# A helical minibinder against a bacterial NusB/RsmB/TIM44 domain protein

The starting design is a minibinder of 66 residues, folded into three helices. Its target is a bacterial NusB/RsmB/TIM44 domain-containing protein, possibly one domain of a longer chain.

Target: MLIKEHKIIVEEHKELIGSKNIELVEEYSIDIPLDKTQIKRKLILQVLYYLDLTNDKNQTLIGTAIEKNSNDLTNDEIAKSTKIGIEIFEDKEILDHVIQSFAEEYPINQLSIVDKSLLRLAFWEVKNDNYVSSEKQLVEDFEKLGYLFGSDNSNKFVKGVIKSLLKKIKKIELENKRKKGKNGDN

Starting design: SVKEEIIELAKQALLAFAKKKDEEAKYYLVQAHDIFEKNAKSLKGTIDYPISKQSLKFTKYILLLN

This is the structural model for those sequences.
């Protein structure tokens, strides 16, 4: 009984979904190739998005939710990317506190889930020194993800916040060198 | 709020999709999209508009990639 009623409702809405698919295809018709690092980030983004919406850390359900976007990755790469996503989600209070200091005009709870997830991932990569390439490439990589998966201004916003983080880190490193040089005179 | 309804339906779509209930997931997504379209005019100019739109966009991306 319930299965038949559900099936009827779904079939009545299939035509509506088909009509809307034309609009979605146009939004996602931009064919911008991603390298392996960006493919892994895309998967981690989906894990973070799923976790933020559902608060459900069941790894079997996470695996099923991201399955269709994991064809370009090995099982080991998928498992590692999923674990990274869970780790970032468990650290989100610390990451959000740091992110908030670079985006004081925008309370973090007013950001979209995609923007929050991109910033959490970027800050986690910087925090753990886990990015593969230069700081310039990191900024460009996350700007591209913001362009592909964010809203109209996500690329600019995410880029600006990450650049501010990297500038702060360089300032701290310079101050530490002054202190080390001062002690070395003794 | 309208944004909260959209986000809850996106959550239900993802949960159904994770349980391999693809048609149920699409049904929730159609509902979320319909609510967004019906309320788009009133949402524009608020912080809820980009949040709702992006949640729909990325949820559609996850579900429609098969």
């Amino acid at each position: 009984m319930l299965i038949k009623e559900h099936k009827i409702i779904v079939e009545e809405h299939k035509e509506l979904i088909g009509s809307k698919n034309i609009e979605l295809v146009e939004e996602y018709s931009i064919d911008i190739p991603l390298d392996k690092t960006q493919i892994k980030r895309k998967l981690i983004l989906q894990v973070l998005y799923y976790l933020d919406l559902t608060n459900d850390k069941n790894q079997t359900l996470i695996g099923t939710a991201i399955e269709k976007n994991s064809n370009d990755l090995t099982n080991d790469e998928i498992a590692k990317s999923t674990k990274i996503g869970i780790e970032i989600f468990e650290d989100k209070e610390i990451l959000d506190h740091v992110i908030q200091s670079f985006a004081e005009e925008y309370p973090i709870n007013q950001l979209s889930i995609v923007d929050k997830s991109l910033l959490r991932l970027a800050f986690w990569e910087v925090k753990n020194d886990n990015y593969v390439s230069s700081e310039k490439q990191l900024v460009e990589d996350f700007e591209k993800l913001g362009y592909l998966f964010g809203s109209d201004n996500s690329n600019k916003f995410v880029k600006g916040v990450i650049k501010s983080l990297l500038k702060k880190i360089k300032k701290i490193e310079l101050e530490n060198k002054r202190k080390k040089g001062k002690n070395g005179d003794n | 709020s309208v944004k909260e309804e959209i986000i809850e339906l996106a959550k239900q779509a993802l949960l159904a999709f994770a349980k391999k209930k693809d048609e149920e997931a699409k049904y929730y997504l159609v509902q979320a999209h319909d609510i967004f379209e019906k309320n788009a005019k009133s949402l524009k100019g608020t912080i809820d508009y980009p949040i709702s739109k992006q949640s729909l966009k990325f949820t559609k991306y996850i579900l429609l990639l098969n």

All structures, and all judgments of how an edit affects binding, are computed rather than measured.

Binder helix 1 lies against target Tyr50, Leu53 and Thr54, and helix 2 meets the target's N-terminal region. Helix 3 runs from target Gln110 past Val114 and Tyr49 toward Asn69. Each candidate carries one or two edits to the best design so far and is compared with it.

## Helix 3 and its surroundings

The edit I51Y ranks far lower than the starting design. Binder Ile51 rests on target Gln110, Leu111 and Ser112. Tyrosine loses Gln110, and some helix 2 contacts disappear too, suggesting that the long, flat ring fits less well than a compact aliphatic group.

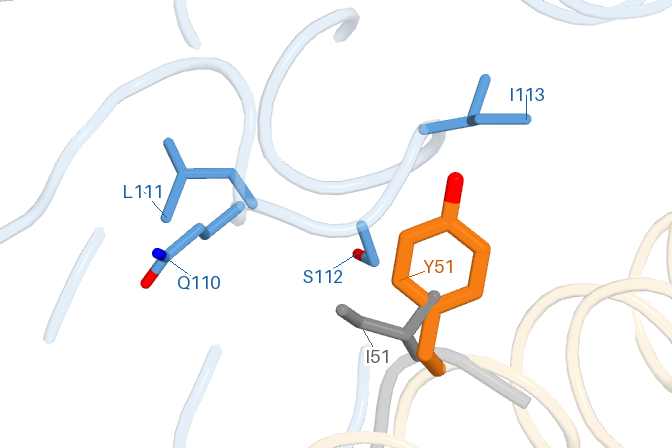
I51Y beside target Gln110, Leu111 and Ser112, with the old side chain gray, the new one orange and target residues blue. The close-ups each come from a single predicted structure, whose polar contacts are dashed; only those that persist from model to model count as bonds in the text.

V30S+I51N is predicted to be strongly deleterious. Binder Val30 ordinarily touches target His13, Leu16 and Ile17, and the candidate has no reliable bound arrangement. Both edits replace nonpolar packing surface with polar groups, but their effects cannot be separated.

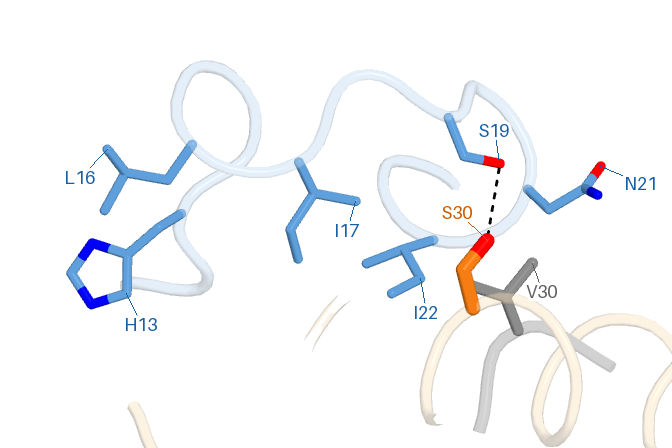
V30S near target His13, Leu16 and Ile17.

With F58I, the design ranks much lower. Binder Phe58 sits among target Leu45, Gln46, Tyr49, Val114 and Phe149, a largely hydrophobic pocket. The candidate cannot be placed with confidence, plausibly because isoleucine lacks the reach and broad face of the ring.

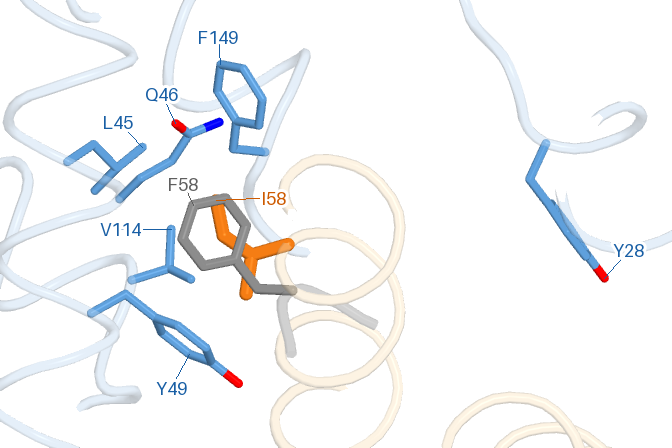
F58I among target Leu45, Gln46, Tyr49, Val114 and Phe149.

At the binder's C-terminus, N66W ranks lower. Asparagine touches target Lys68, whereas tryptophan lies against target Val25. Binder Glu23, Ile51 and Leu64 also lose contacts, so accommodating the indole may cost more than its packing returns.

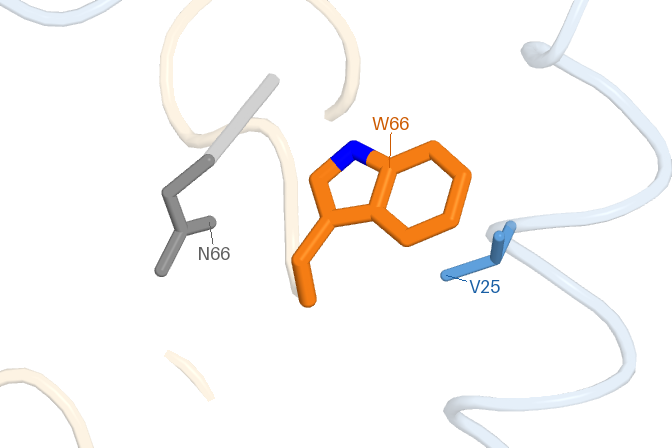
N66W near target Val25, with the old binder laid onto the new pose.

## The faces of helices 1 and 3, and the tail

The pair I7T+A18I ranks far lower. Beforehand, binder Ile7 only grazes target Leu53, while Ala18 fits against target Tyr50 and Leu61; afterward, no dependable complex emerges. Crowding at position 18 is a reasonable guess, though neither edit is tested alone.

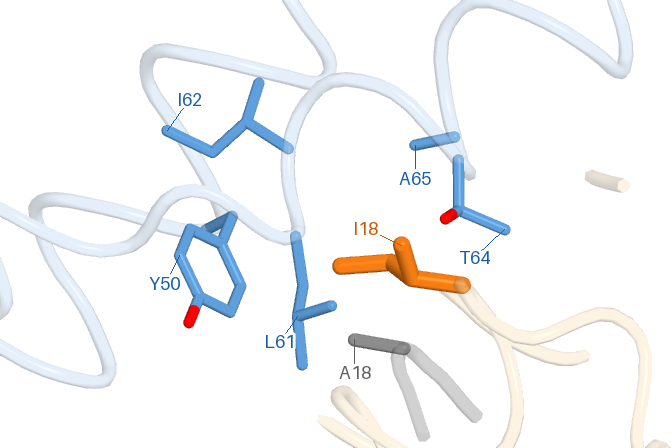
A18I beside target Tyr50 and Leu61.

Q54I is predicted to be highly deleterious. Binder Gln54 hydrogen-bonds to target Ser112, Asp115 and Ser154, and to the backbone of Val114. Isoleucine still packs in this site, but its side chain can neither donate nor accept a hydrogen bond, probably leaving polar target groups covered and unsatisfied.

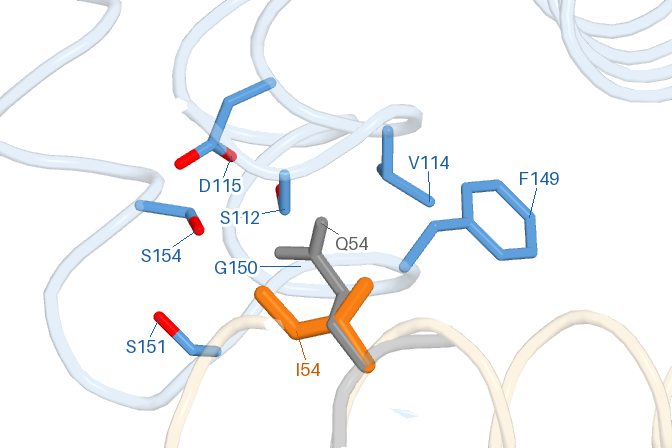
Q54I among target Ser112, Val114, Asp115 and Ser154.

The candidate K57Y+F58I ranks much lower. Binder Lys57 leans on target Tyr28 and hydrogen-bonds to the backbone of Gly150; the new contacts are too uncertain to describe. Because F58I alone is already very costly, this says little about tyrosine at position 57.

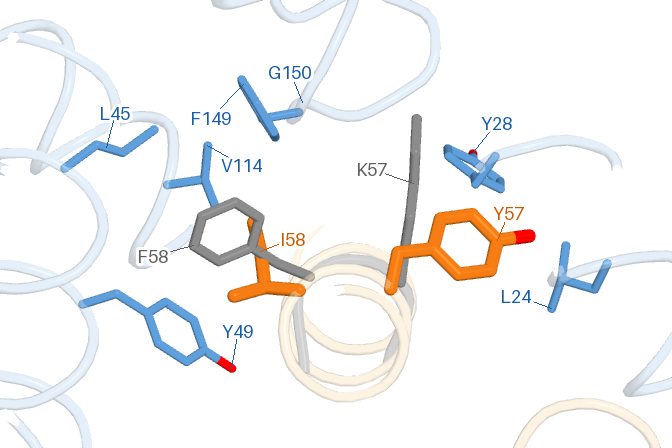
K57Y+F58I near target Tyr28, Tyr49, Phe149 and Gly150.

For N66Y, the predicted effect is strongly deleterious. The edit replaces the asparagine beside target Lys68, and the binder's placement becomes uncertain. Both aromatics tried here are unfavorable, but the contacts do not explain why tyrosine costs more.

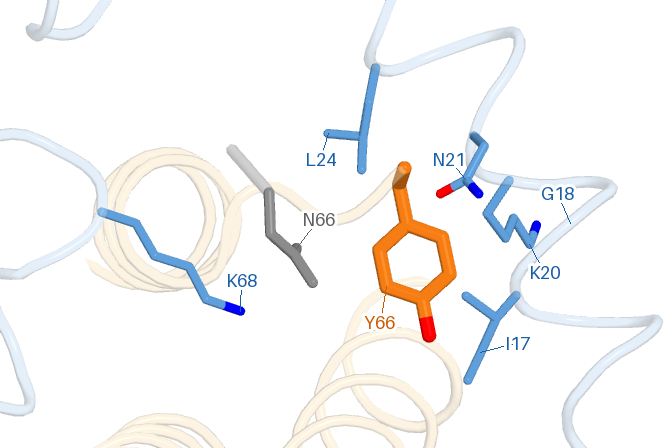
N66Y near target Asn21, Leu24 and Lys68, with the variant laid onto the earlier design's pose.

F58V ranks far below the starting design. Valine offers even less surface than isoleucine to the pocket around target Tyr49 and Phe149, and again no trustworthy complex results. Hydrophobic character alone appears insufficient without size and shape.

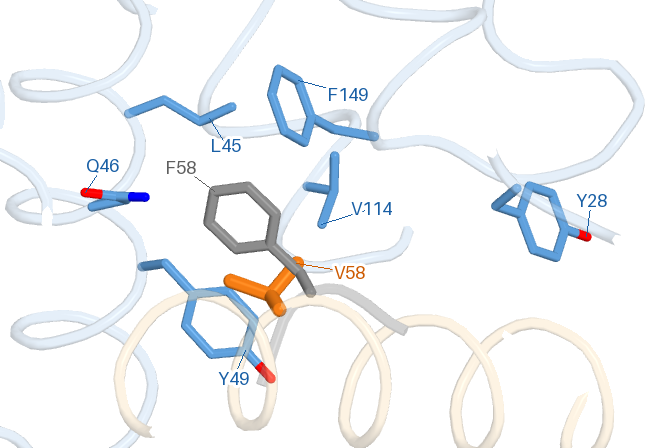
F58V among target Leu45, Tyr49, Val114 and Phe149.

Y61W is predicted to be severely deleterious. Binder Tyr61 nestles against target Tyr28, Asn69 and Phe149 while hydrogen-bonding to Lys42. Tryptophan is wider and lacks the hydroxyl, either of which could explain why the candidate finds no convincing fit.

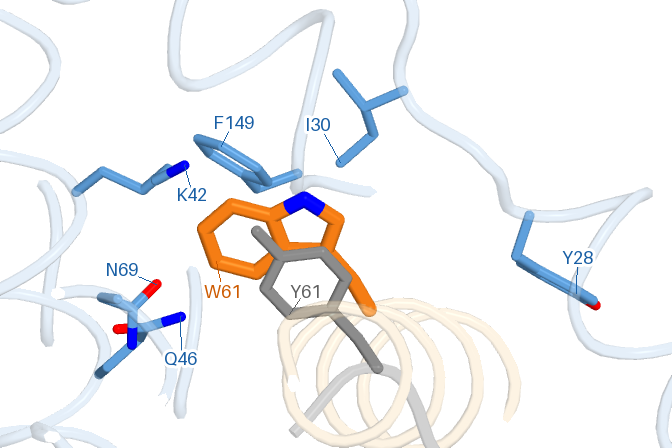
Y61W among target Tyr28, Lys42, Asn69 and Phe149.

## Helix 1 and the adjoining loop

I7M ranks higher and becomes the best design so far. Where isoleucine scarcely reaches target Leu53, methionine packs against both Leu53 and Ile113. Its longer, flexible chain seems to span a hydrophobic gap. Other contacts adjust: binder Leu14 gains target Thr54, for example, while binder Asn66 leaves target Lys68.

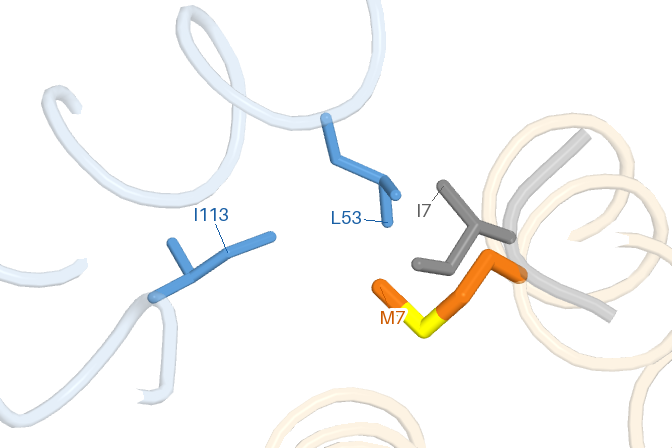
I7M beside target Leu53 and Ile113.

Added to the I7M design, L15F ranks far lower. Phenylalanine keeps leucine's contact with target Thr54 and reaches Asp56, but binder Leu14 loses Thr54, and binder Tyr27 loses target His13 and Ile17. A ring beside a carboxylate is probably poor compensation for disturbed packing.

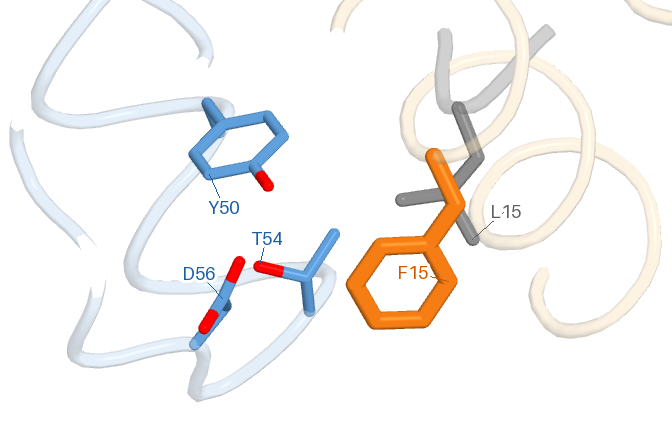
L15F near target Tyr50, Thr54 and Asp56.

Together, L15G+Q54Y are predicted to be strongly deleterious. The candidate has no well-defined placement. Glycine removes the side chain that touches target Thr54 and tends to destabilize helices, while tyrosine puts a bulky ring in glutamine's hydrogen-bonding site. Either could be responsible.

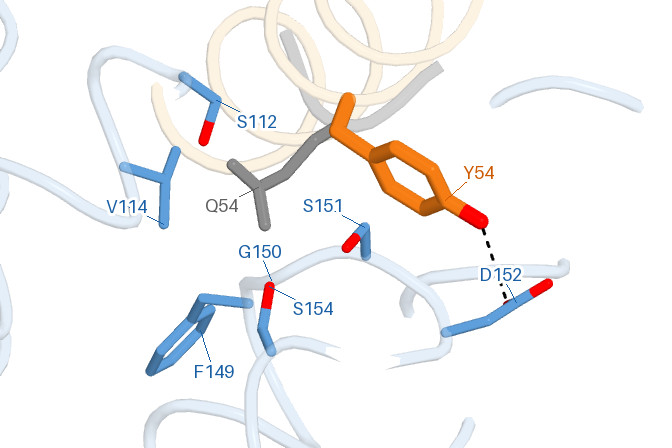
Q54Y among target Ser112, Val114, Gly150 and Ser154.

A10L+K20R is predicted to be beneficial, and both edits are carried forward with I7M. Binder Leu10 only brushes target Leu53, as alanine does, and also skims Tyr49. Binder Arg20 retains lysine's contact with target Thr64 and adds a salt bridge to Glu67. That charge pair is an appealing explanation, but no candidate isolates it.

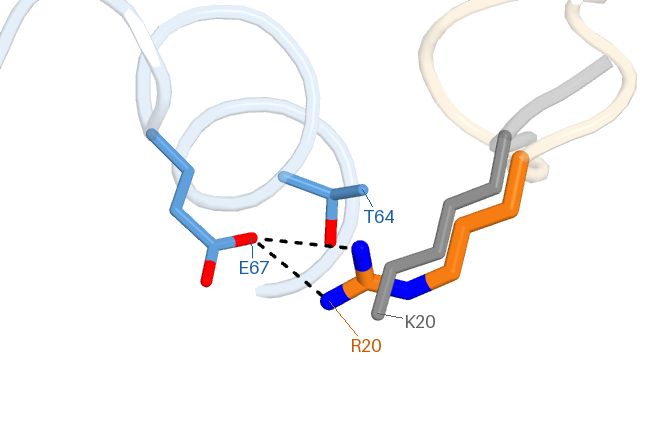
K20R beside target Thr64 and Glu67.

## The target's N-terminal region

H33I ranks higher and joins the edits already kept. In the preceding design, binder His33 touches target Leu24; isoleucine instead meets Asn21, Ile22 and Val25. Binder Lys26, Glu37 and Leu56 also gain contacts with target Ile22, Leu24 and Val25, respectively. An aliphatic side chain apparently helps this largely nonpolar stretch settle against helices 2 and 3.

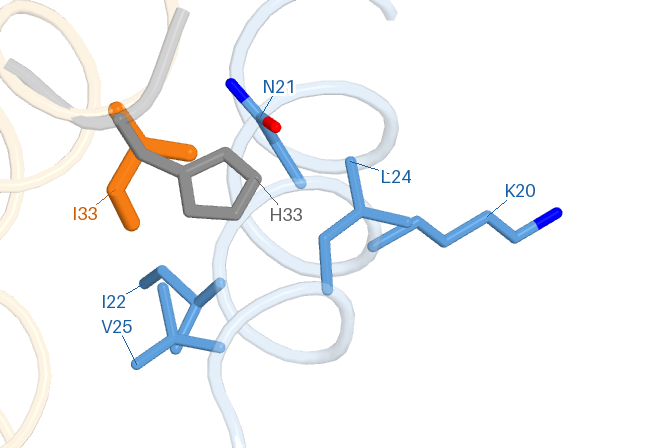
H33I near target Asn21, Ile22, Leu24 and Val25.

Against this design, K57F ranks lower. Binder Lys57 now lies along target Val25 through Tyr28 and forms a salt bridge with Glu26. Phenylalanine trades these for target Phe149, the binder shifts, and its Arg20 loses target Thr64 and Glu67. The acidic loop appears better matched by a flexible cation.

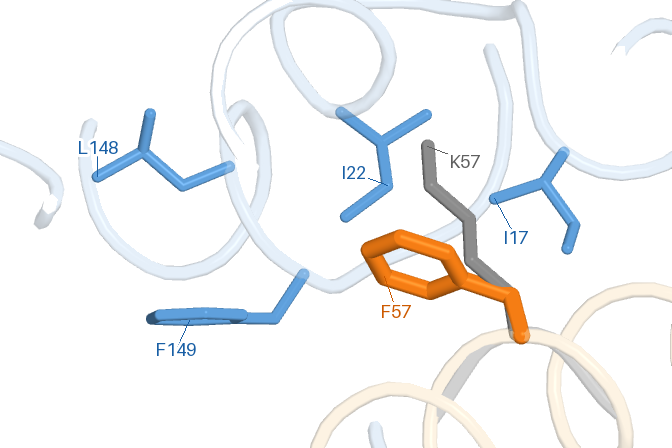
K57F near target Ile22, Leu148 and Phe149, with the old binder laid onto the new pose.

## The patch at target Leu53 and Thr54

The charge reversal K11E is predicted to be strongly deleterious. Binder Lys11 lies across target Leu53 and Thr54. Glutamate keeps Thr54 and gains a salt bridge to the target's own Lys57, but gives up Leu53, while binder Leu14, Lys26 and Val30 also lose contacts. The lost packing seems to outweigh the new ion pair.

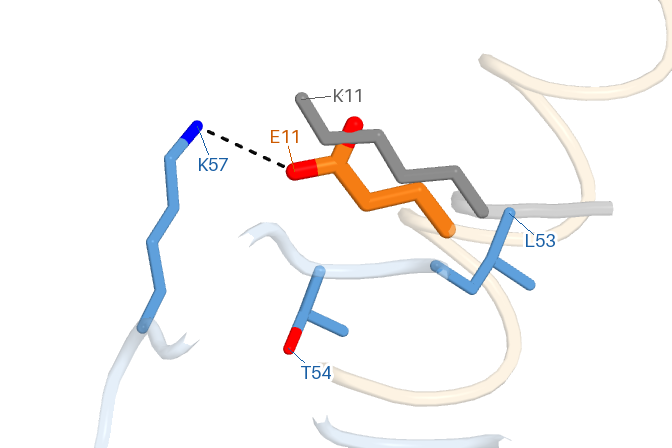
K11E beside target Leu53, Thr54 and Lys57.

## The interface as a whole

The best design overall is I7M+A10L+K20R+H33I, which ranks far higher than the start and has a confidently predicted interface.

Final design: SVKEEIMELLKQALLAFAKRKDEEAKYYLVQAIDIFEKNAKSLKGTIDYPISKQSLKFTKYILLLN

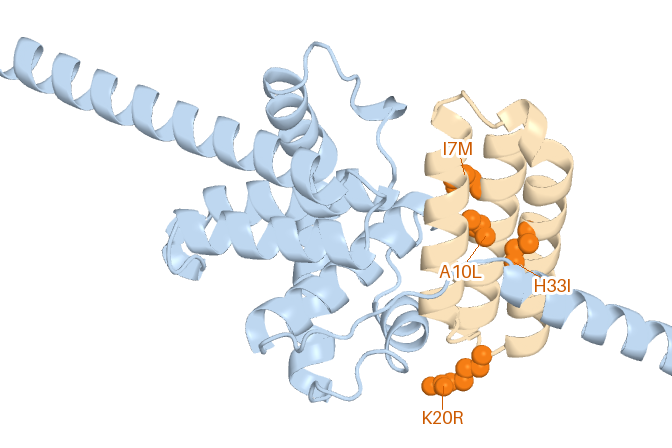
The final complex, with the target pale blue, the binder pale orange and side chains that differ from the start as orange spheres.

The predictions favor an interface anchored by binder helix 3: compact, nonpolar Ile51, hydrogen-bonding Gln54, Phe58 filling the hydrophobic pocket, and Tyr61 supplying both a ring and a hydroxyl. Around this core they favor methionine at binder position 7, reaching target Leu53, and isoleucine at 33, facing target Ile22 and Val25. Long cationic side chains suit binder position 11, apparently for packing, and position 57, beside target Glu26. Binder Arg20, opposite target Glu67, is supported only in combination with Leu10.

They disfavor shrinking binder Phe58, removing the polar group of Gln54, enlarging Tyr61, making position 11 acidic, and placing aromatic rings at 15, 51, 57 or 66. A new contact is expected to help binding mainly when the surrounding packing and hydrogen bonds survive it.